# Reading a minibinder's interface with bacterial dihydrofolate reductase

The target, a bacterial dihydrofolate reductase: MKISLIAAVAQNGVIGRNNDLPWHLPDDIAFFKHKIRDQVAIMGRKSLEAQRGILPSLVNIAISRNYSYKVSNAIVVHDFKEAIEIAAKWTNEEIFVIGGAEIYNLAMPIATTLYLTEIHKEYEGDSYFPQFDRSNWKEFSRQNHPSDEQHEVAFDYVSYEHL

The starting design, a 74-residue minibinder: MSRAEERREKFEELRREYPDPVERYQAVNQYVIDLINFEGVPDSEVDDYFEDPNLPRELFIEALAARRREEEAQ

Structure prediction before any mutation:
């Protein structure tokens, strides 16, 4: 079973500001949607609510500590262990963890794979990707995306596997 | 008929009602959402409503394969 964290991360570790992204990288949004398409996705309530469109994942699992929180577009669970347990009923291949910061922190101890978009700039923000010991991870793919007319900053699509 | 028996029958009905693998999976998943979120069924008990505990996974794999066939045909 792969447990894969997917995130776009600034050079200083920022992943968000005020429940939004501090950058505009449309190709990274397309990459993210392609990766989770038809997959099982775990997220925090705030991340589910921050989505303005339909997530392309087939199974959406939202974590909320509020036992009265109910939605019709995701299975609501109340801790990360429950999220993993119900996700594993749907797949034995790959579970995606799509944020936010608190959920990445809870997932990191069991993560097998990181799909990071490493952005070549520091941004001001209030949410951070968890620090992780890179000596426990093997980079197995890196693809540069240069800056262009739609992307003010360059970034790399990087994949890591836990040793 | 028990509530558990009614729920098992509903899952079987949904599997038969939707010939398209993606729609079938979505219908089954939506009923799981209804049970957990609105009927108060613990997520640990959802397996009790499938004749085979691997059935949700089999439905998911089938839907994913159908999606990939559509992409390859474009």
């Amino acid at each position: 079973m792969k447990i894969s964290l997917i995130a776009a991360v600034a050079q200083n570790g920022v992943i968000g500001r005020n429940n939004d992204l501090p950058w505009h990288l449309p190709d990274d949004i397309a990459f993210f949607k392609h990766k989770i398409r038809d997959q099982v996705a775990i997220m925090g309530r705030k991340s589910l609510e921050a989505q303005r469109g339909i997530l392309p994942s087939l199974v959406n699992i939202a974590i909320s500590r509020n036992y009265s929180y109910k939605v019709s577009n995701a299975i609501v669970v109340h801790d990360f262990k429950e999220a993993i347990e119900i996700a594993a009923k749907w797949t034995n291949e790959e579970i995606f963890v799509i944020g936010g910061a608190e959920i990445y922190n809870l997932a990191m101890p069991i993560a097998t794979t990181l799909y990071l978009t490493e952005i070549h700039k520091e941004y001001e923000g209030d949410s951070y990707f968890p620090q992780f010991d890179r000596s426990n991870w093997k980079e197995f793919s890196r693809q540069n995306h240069p800056s262009d007319e739609q992307h003010e900053v360059a970034f790399d699509y990087v994949s890591y596997e836990h040793l | 008929m028990s509530r558990a028996e009614e729920r098992r029958e509903k899952f079987e009905e949904l599997r038969r009602e939707y010939p398209d693998p993606v729609e079938r999976y979505q219908a089954v998943n939506q009923y799981v959402i209804d049970l957990i979120n609105f009927e108060g069924v613990p997520d640990s008990e959802v397996d009790d409503y499938f004749e085979d505990p691997n059935l949700p996974r089999e439905l998911f794999i089938e839907a994913l394969a159908a999606r990939r066939r559509e992409e390859e045909a474009q």

The site includes a target helix bearing Glu82, Glu85, Ile86, Lys89 and Trp90, a loop and strand running from Lys70 to Val77, and a patch formed by Arg37 to Val40, Leu58 and Val59. The binder faces it with helices 2, 3 and 4.

Every structure and binding change here is computed rather than measured. Each candidate is made from the best design so far and compared with it.

## Around the target's helix

Problem: Candidate 1 combines V28K and F60L. Binder Val28, in helix 2, grazes target Trp90, while Phe60, in helix 4, nestles among target Gln39, Val40, Leu58, Trp90 and Thr91. Is the variant predicted to be affinity-enhancing, affinity-reducing or neutral?

Solution: Strongly affinity-reducing, as modelled. The binder can no longer be placed reliably. A smaller side chain at 60 or a new charge near Trp90 could be responsible.

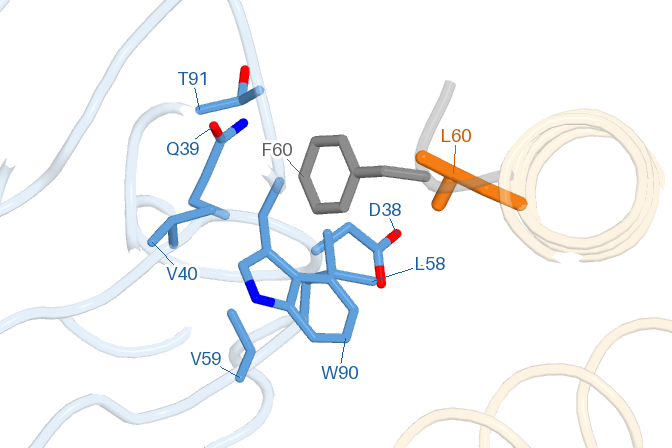
F60L near target Val40, Leu58 and Trp90, with the old side chain gray, the new one orange and target residues blue. These views use one predicted model apiece and draw its polar contacts as dashes; only those that persist from model to model count as bonds in the text.

Problem: Candidate 2 makes D43V and V46L in helix 3. Binder Asp43 lies near the similarly negative target Glu82, and Val46 has no lasting contact. Would the pair make the binder better?

Solution: Probably, yes, by a large predicted margin, and both mutations carry forward. Val43 rests against target Glu85 and Ile86, and Leu46 reaches target Lys89. Relieved repulsion and added nonpolar contact may both contribute.

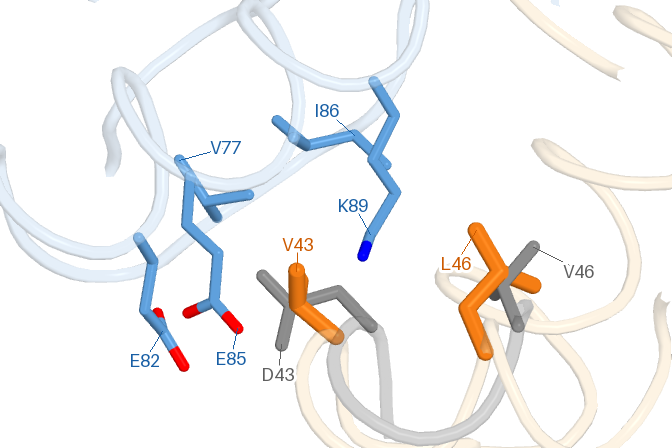
D43V and V46L beside target Glu82, Glu85, Ile86 and Lys89.

Problem: Candidate 3 carries L46E and E71I. Binder Leu46 leans on target Lys89, while Glu71, in helix 4, forms a salt bridge with target Arg37 near Asp38. Is the binder improved?

Solution: It appears not; predicted binding worsens greatly, and no dependable complex emerges. Glutamate might have paired with Lys89, but the loss of nonpolar contact, the salt bridge or both seems to matter more.

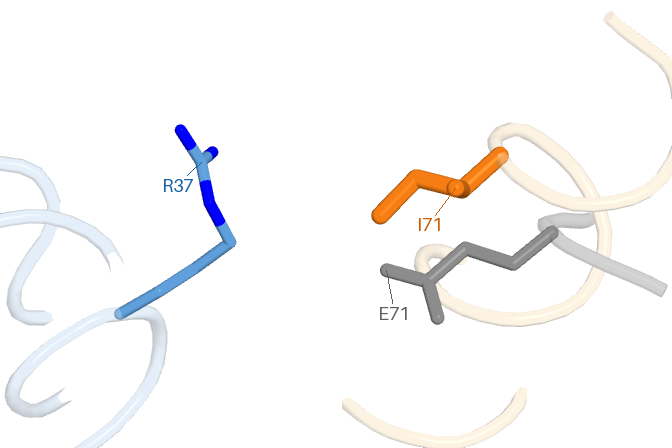
E71I beside target Arg37.

Problem: Candidate 4 enlarges binder Val43, which touches target Glu85 and Ile86. What does V43L do to binding?

Solution: It weakens predicted binding. Leu43 meets target Glu82 instead, and binder Val32 and Pro56 lose target Ile75 and Lys89, respectively. Valine and leucine are both nonpolar, so shape probably decides.

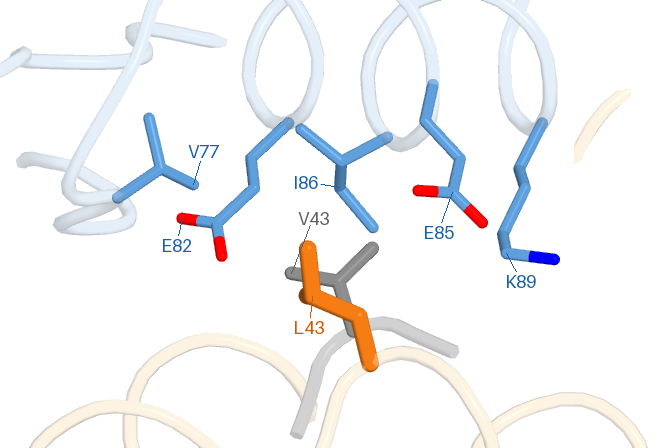
V43L among target Glu82, Glu85 and Ile86.

## Helix 4 and its neighbours

Problem: Candidate 5 makes F38L and F60R. Binder Phe38, in helix 2, lies against target Lys70 and Val71, and Phe60 covers the patch around target Leu58 and Trp90. Would this be a step backward?

Solution: Yes, modelled binding worsens sharply. Leu38 only brushes Lys70. Arg60 gains hydrogen bonds to target Gln39 and the Asp38 backbone, plus a salt bridge with Glu93. These polar links apparently cannot repay the aromatic contact lost across the two positions.

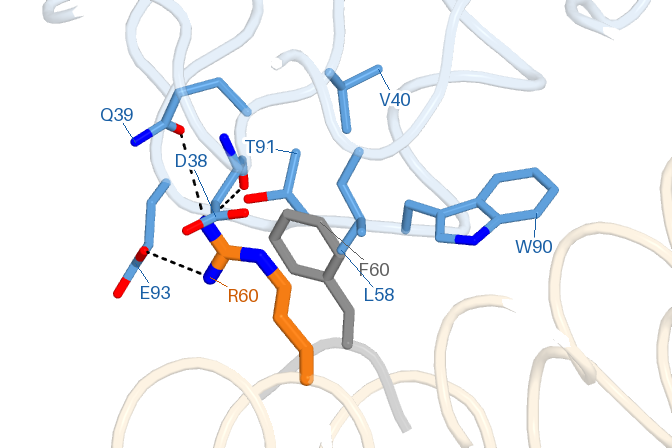
F60R with target Asp38, Gln39, Trp90 and Glu93.

Problem: Candidate 6 pairs F60I with E71I, replacing the binder's ring beside target Trp90 and its salt bridge to target Arg37. Classify the predicted effect as affinity-enhancing, affinity-reducing or neutral.

Solution: Affinity-reducing, with a large computed drop. Ile60 retains only Trp90, and Ile71 finds no regular partner. Isoleucine may be too small to span the patch, though the missing salt bridge could share the blame.

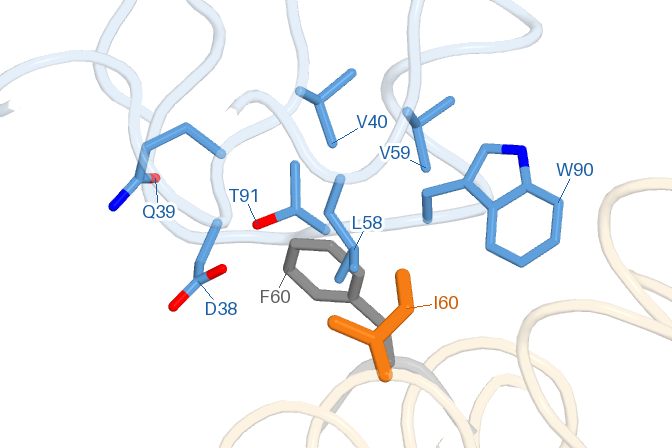
F60I facing target Val40, Leu58 and Trp90.

Problem: Candidate 7 introduces L64P and E71Q in helix 4, where binder Leu64 touches target Asp38 and Glu71 pairs with target Arg37. Would they make the binder better?

Solution: Probably not; the prediction is far worse. Both new residues merely skim the target, and binder Pro56 and Arg57 lose contacts too. Proline may distort the helix, and neutral glutamine cannot form a salt bridge.

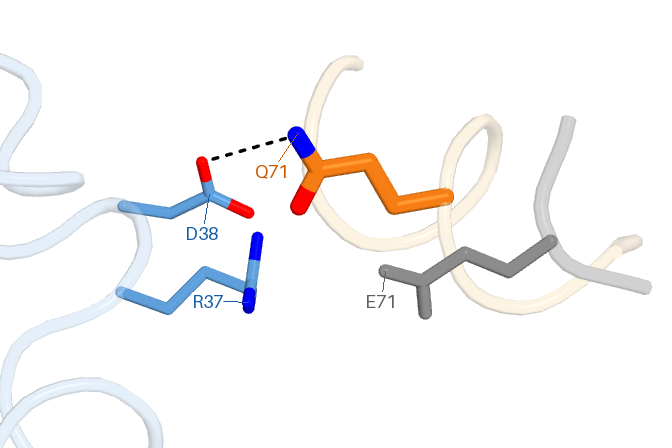
E71Q near target Arg37 and Asp38.

Problem: Candidate 8 changes binder Pro56, which sits in helix 4 against target Lys89 and Trp90. Is the binder improved by P56Q?

Solution: It appears not; computed binding worsens. Gln56 keeps both neighbours, although binder Phe60 loses target Val59. A polar amide may be a poorer match for tryptophan's ring and lysine's hydrocarbon stem.

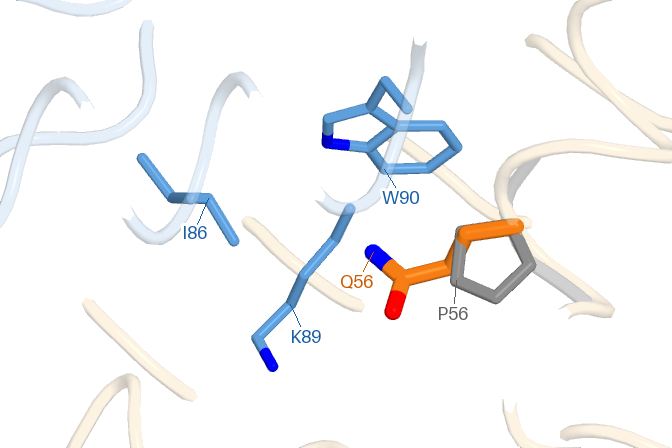
P56Q beside target Lys89 and Trp90.

## From the target's strand to Trp90

Problem: Candidate 9 combines N37W and L46D. Binder Asn37, in helix 2, hydrogen-bonds to the backbone of target Val71, Ala74 and Val76, while Leu46 touches target Lys89. What does the pair do to binding?

Solution: It severely weakens predicted binding, leaving the bound arrangement uncertain. Tryptophan probably cannot reproduce the small amide's hydrogen bonds, and aspartate offers little nonpolar surface. Either could be costly.

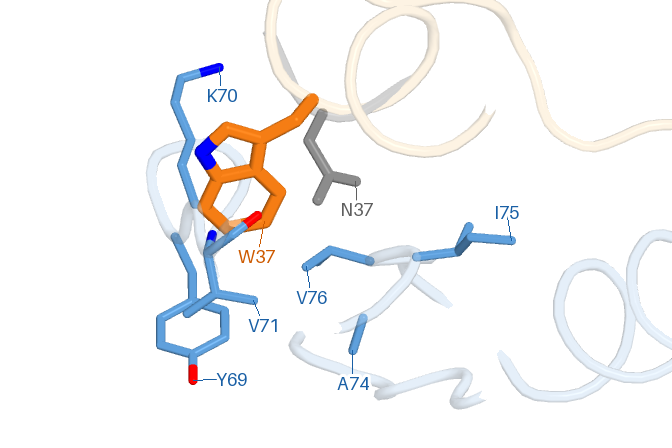
N37W, overlaid on the earlier design's pose, near target Val71, Ala74 and Val76.

Problem: Candidate 10 carries V43L and F60N. Binder Val43 contacts target Glu85 and Ile86, and Phe60 spans target Val40, Leu58 and Trp90. Would this be a step backward?

Solution: Yes, expected binding falls steeply. Leu43 keeps Ile86, but Asn60 makes no persistent contact. V43L is already unfavourable alone, and uncovering the hydrophobic patch probably deepens the loss.

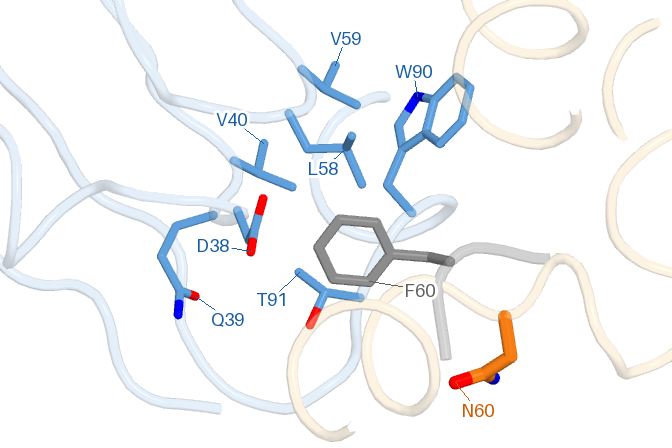
F60N opposite target Val40, Leu58 and Trp90.

Problem: Candidate 11 makes P56L, where the binder's proline rests on target Lys89 and Trp90. Is the prediction affinity-enhancing, affinity-reducing or neutral?

Solution: Strongly affinity-enhancing, as computed, so Leu56 joins the best design so far. It touches the same two residues, while binder Arg67 gains target Leu58 but nears the positive Arg37. The contacts alone explain little; leucine may cover the nonpolar surface better or favour a more regular helix.

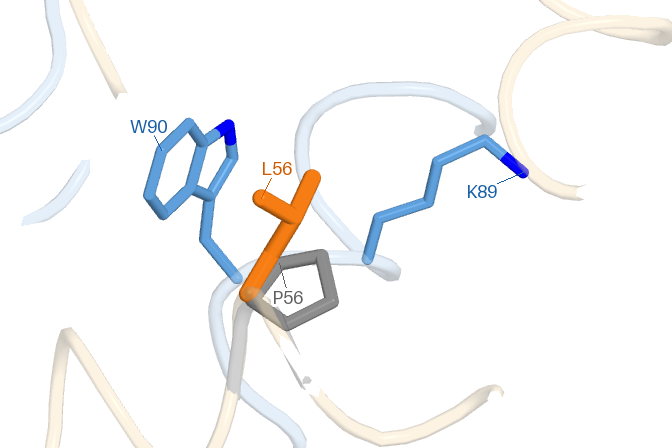
P56L beside target Lys89 and Trp90.

Problem: Candidate 12 pairs V32R with R57K. Binder Val32, in helix 2, touches target Ile75 and Trp90. Binder Arg57, in helix 4, lies along target Trp90 and Asn92 and hydrogen-bonds to the backbone of Ala88 and Lys89. Would these mutations make the binder better?

Solution: Probably not; it looks far worse in the prediction, which yields no trustworthy placement. Arg32 may force bulk and charge into a nonpolar spot, and lysine may not match arginine's hydrogen bonding at 57.

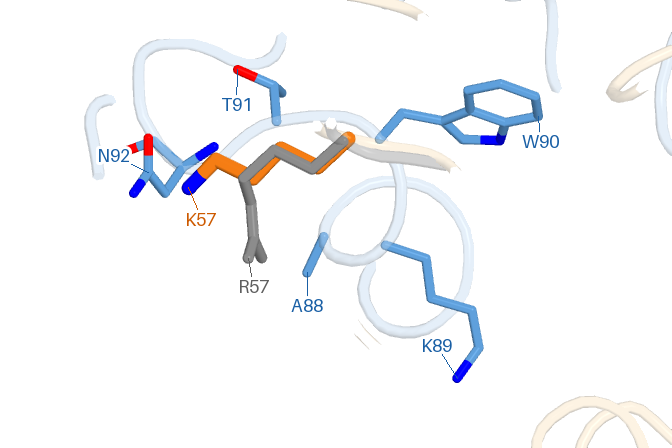
R57K, overlaid on the earlier design's pose, near target Ala88, Trp90 and Asn92.

Problem: Candidate 13 makes I36F and L56E. Binder Ile36, in helix 2, meets target Ile75 and Ile86, and Leu56 covers target Lys89 and Trp90. Is the binder improved?

Solution: It appears not; modelled binding is much weaker. Phe36 keeps both partners, whereas Glu56 hardly reaches its own. That echoes glutamine's poor showing at 56, although crowding by Phe36 cannot be excluded.

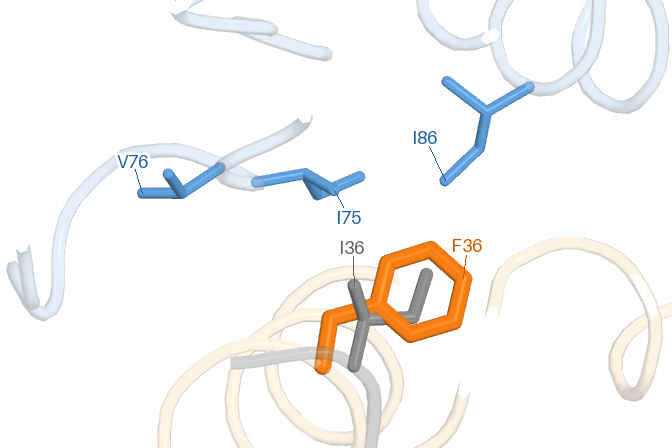
I36F with target Ile75 and Ile86.

## Around target Asp38, Leu58 and Asn92

Problem: Candidate 14 carries L56I and R67L. Binder Leu56 contacts target Lys89 and Trp90. Farther along helix 4, Arg67 touches target Leu58 and forms a salt bridge with Asp38. What happens to binding?

Solution: It is predicted to weaken. Ile56 retains only Trp90, and Leu67 only Leu58. Altered branching at 56, the missing charge pair or both may account for it.

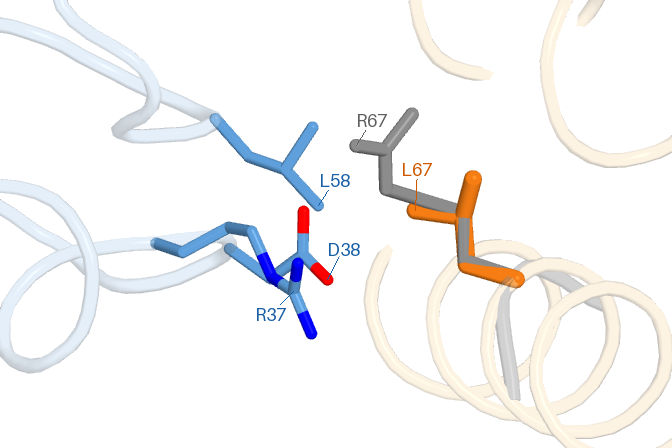
R67L near target Arg37, Asp38 and Leu58.

Problem: Candidate 15 combines R67G and E71K. Binder Arg67 engages target Asp38 and Leu58, while Glu71 now simply lies near the negative Asp38. Would this be a step backward?

Solution: Yes, predicted binding worsens. Gly67 loses touch with the target, and Lys71 only grazes target Arg37 and Asp38. Any relief of repulsion seems insufficient, perhaps because glycine gives up the salt bridge and loosens the helix.

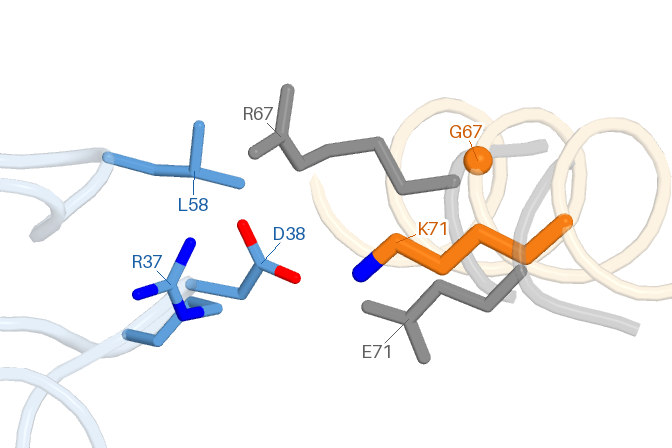
R67G and E71K facing target Arg37, Asp38 and Leu58.

Problem: Candidate 16 makes I61Q in helix 4, where binder Ile61 has no consistent target partner. Classify its predicted effect as affinity-enhancing, affinity-reducing or neutral.

Solution: Roughly neutral, as modelled, so the best design so far stands. Gln61 just brushes target Asn92, suggesting a peripheral position that tolerates a polar group.

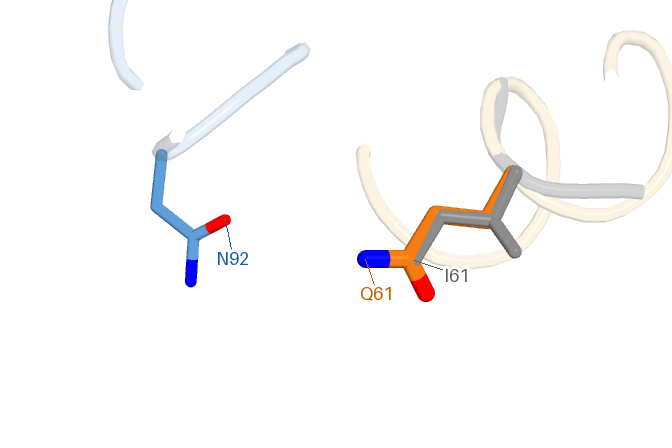
I61Q near target Asn92.

Problem: Candidate 17 introduces L46K and L64V. Binder Leu46 leans on target Lys89, and Leu64 on target Asp38 and Leu58. Would they make the binder better?

Solution: Probably not; computed binding looks worse. Lys46 disengages, binder Asp47 loses its salt bridge with Lys89, and Val64 scarcely reaches its neighbours. Repulsion between the lysines and valine's shorter reach are both plausible causes.

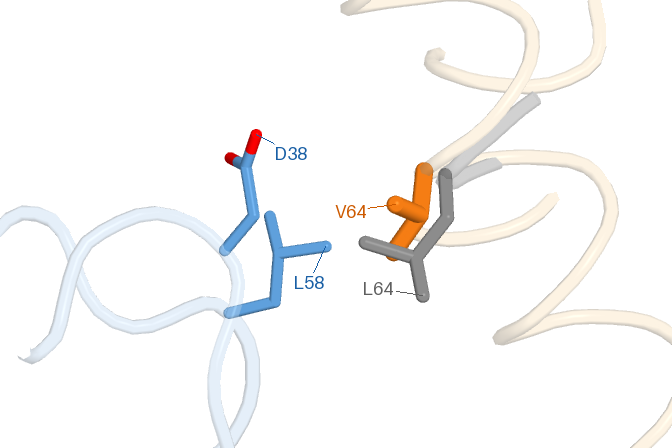
L64V beside target Asp38 and Leu58.

Problem: Candidate 18 pairs Y25F with I61Q. Binder Tyr25, in helix 2, sits against target Leu58, Val59 and Trp90 and hydrogen-bonds to the Leu58 backbone, while binder Ile61 has no regular contact. Is the binder improved?

Solution: It appears so; predicted binding strengthens, and both mutations are kept. Phe25 loses the hydrogen bond but retains its neighbours, and Gln61 again brushes target Asn92. Since I61Q alone changes little, Y25F probably supplies the gain. The hydroxyl's bond may not have repaid the cost of shedding water.

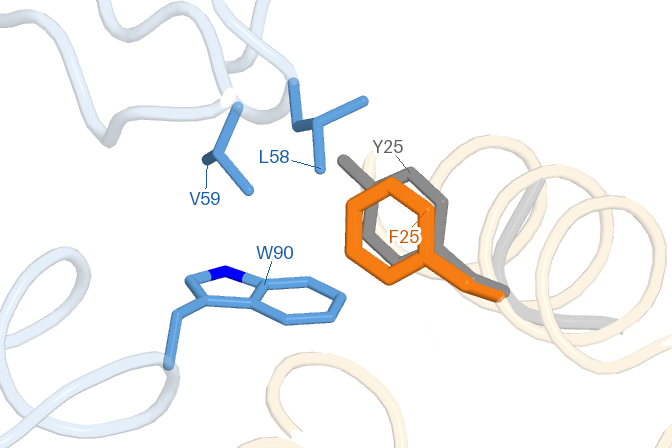
Y25F among target Leu58, Val59 and Trp90.

## The whole interface

Candidate 18 is the best design overall. It carries Y25F, D43V, V46L, P56L and I61Q, and is predicted to bind far better than the start.

Its sequence: MSRAEERREKFEELRREYPDPVERFQAVNQYVIDLINFEGVPVSELDDYFEDPNLLRELFQEALAARRREEEAQ

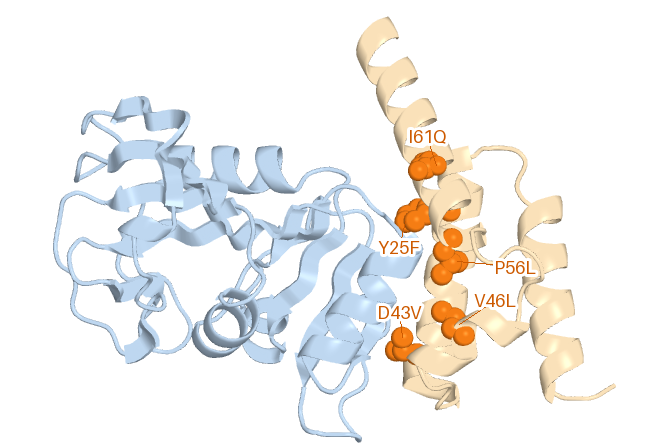
The final complex, with the target pale blue, the binder pale orange and side chains that differ from the start as orange spheres.

The predictions favour a nonpolar cluster around target Trp90, built from binder Phe25, Val32, Leu56 and Phe60 and flanked by Asn29 and Arg57. Binder Ile33 and Ile36 extend it over target Ile75. Along the target's helix, they favour a compact valine at binder position 43 and a leucine at 46 that reaches Lys89.

Polar contacts frame this core. Binder Gln30 and Asn37 hydrogen-bond to the target's backbone, while binder Asp47, Arg67 and Glu71 pair with target Lys89, Asp38 and Arg37, respectively. Binder position 61 accepts glutamine.

The clearest things to avoid in the binder are leucine at 43 and glutamine at 56, each unfavourable alone. The predictions also discourage replacing Phe60, placing charges at 28, 32, 46 or 56, enlarging Asn37, removing Arg67 and putting proline at 64, though each of these warnings rests on paired mutations.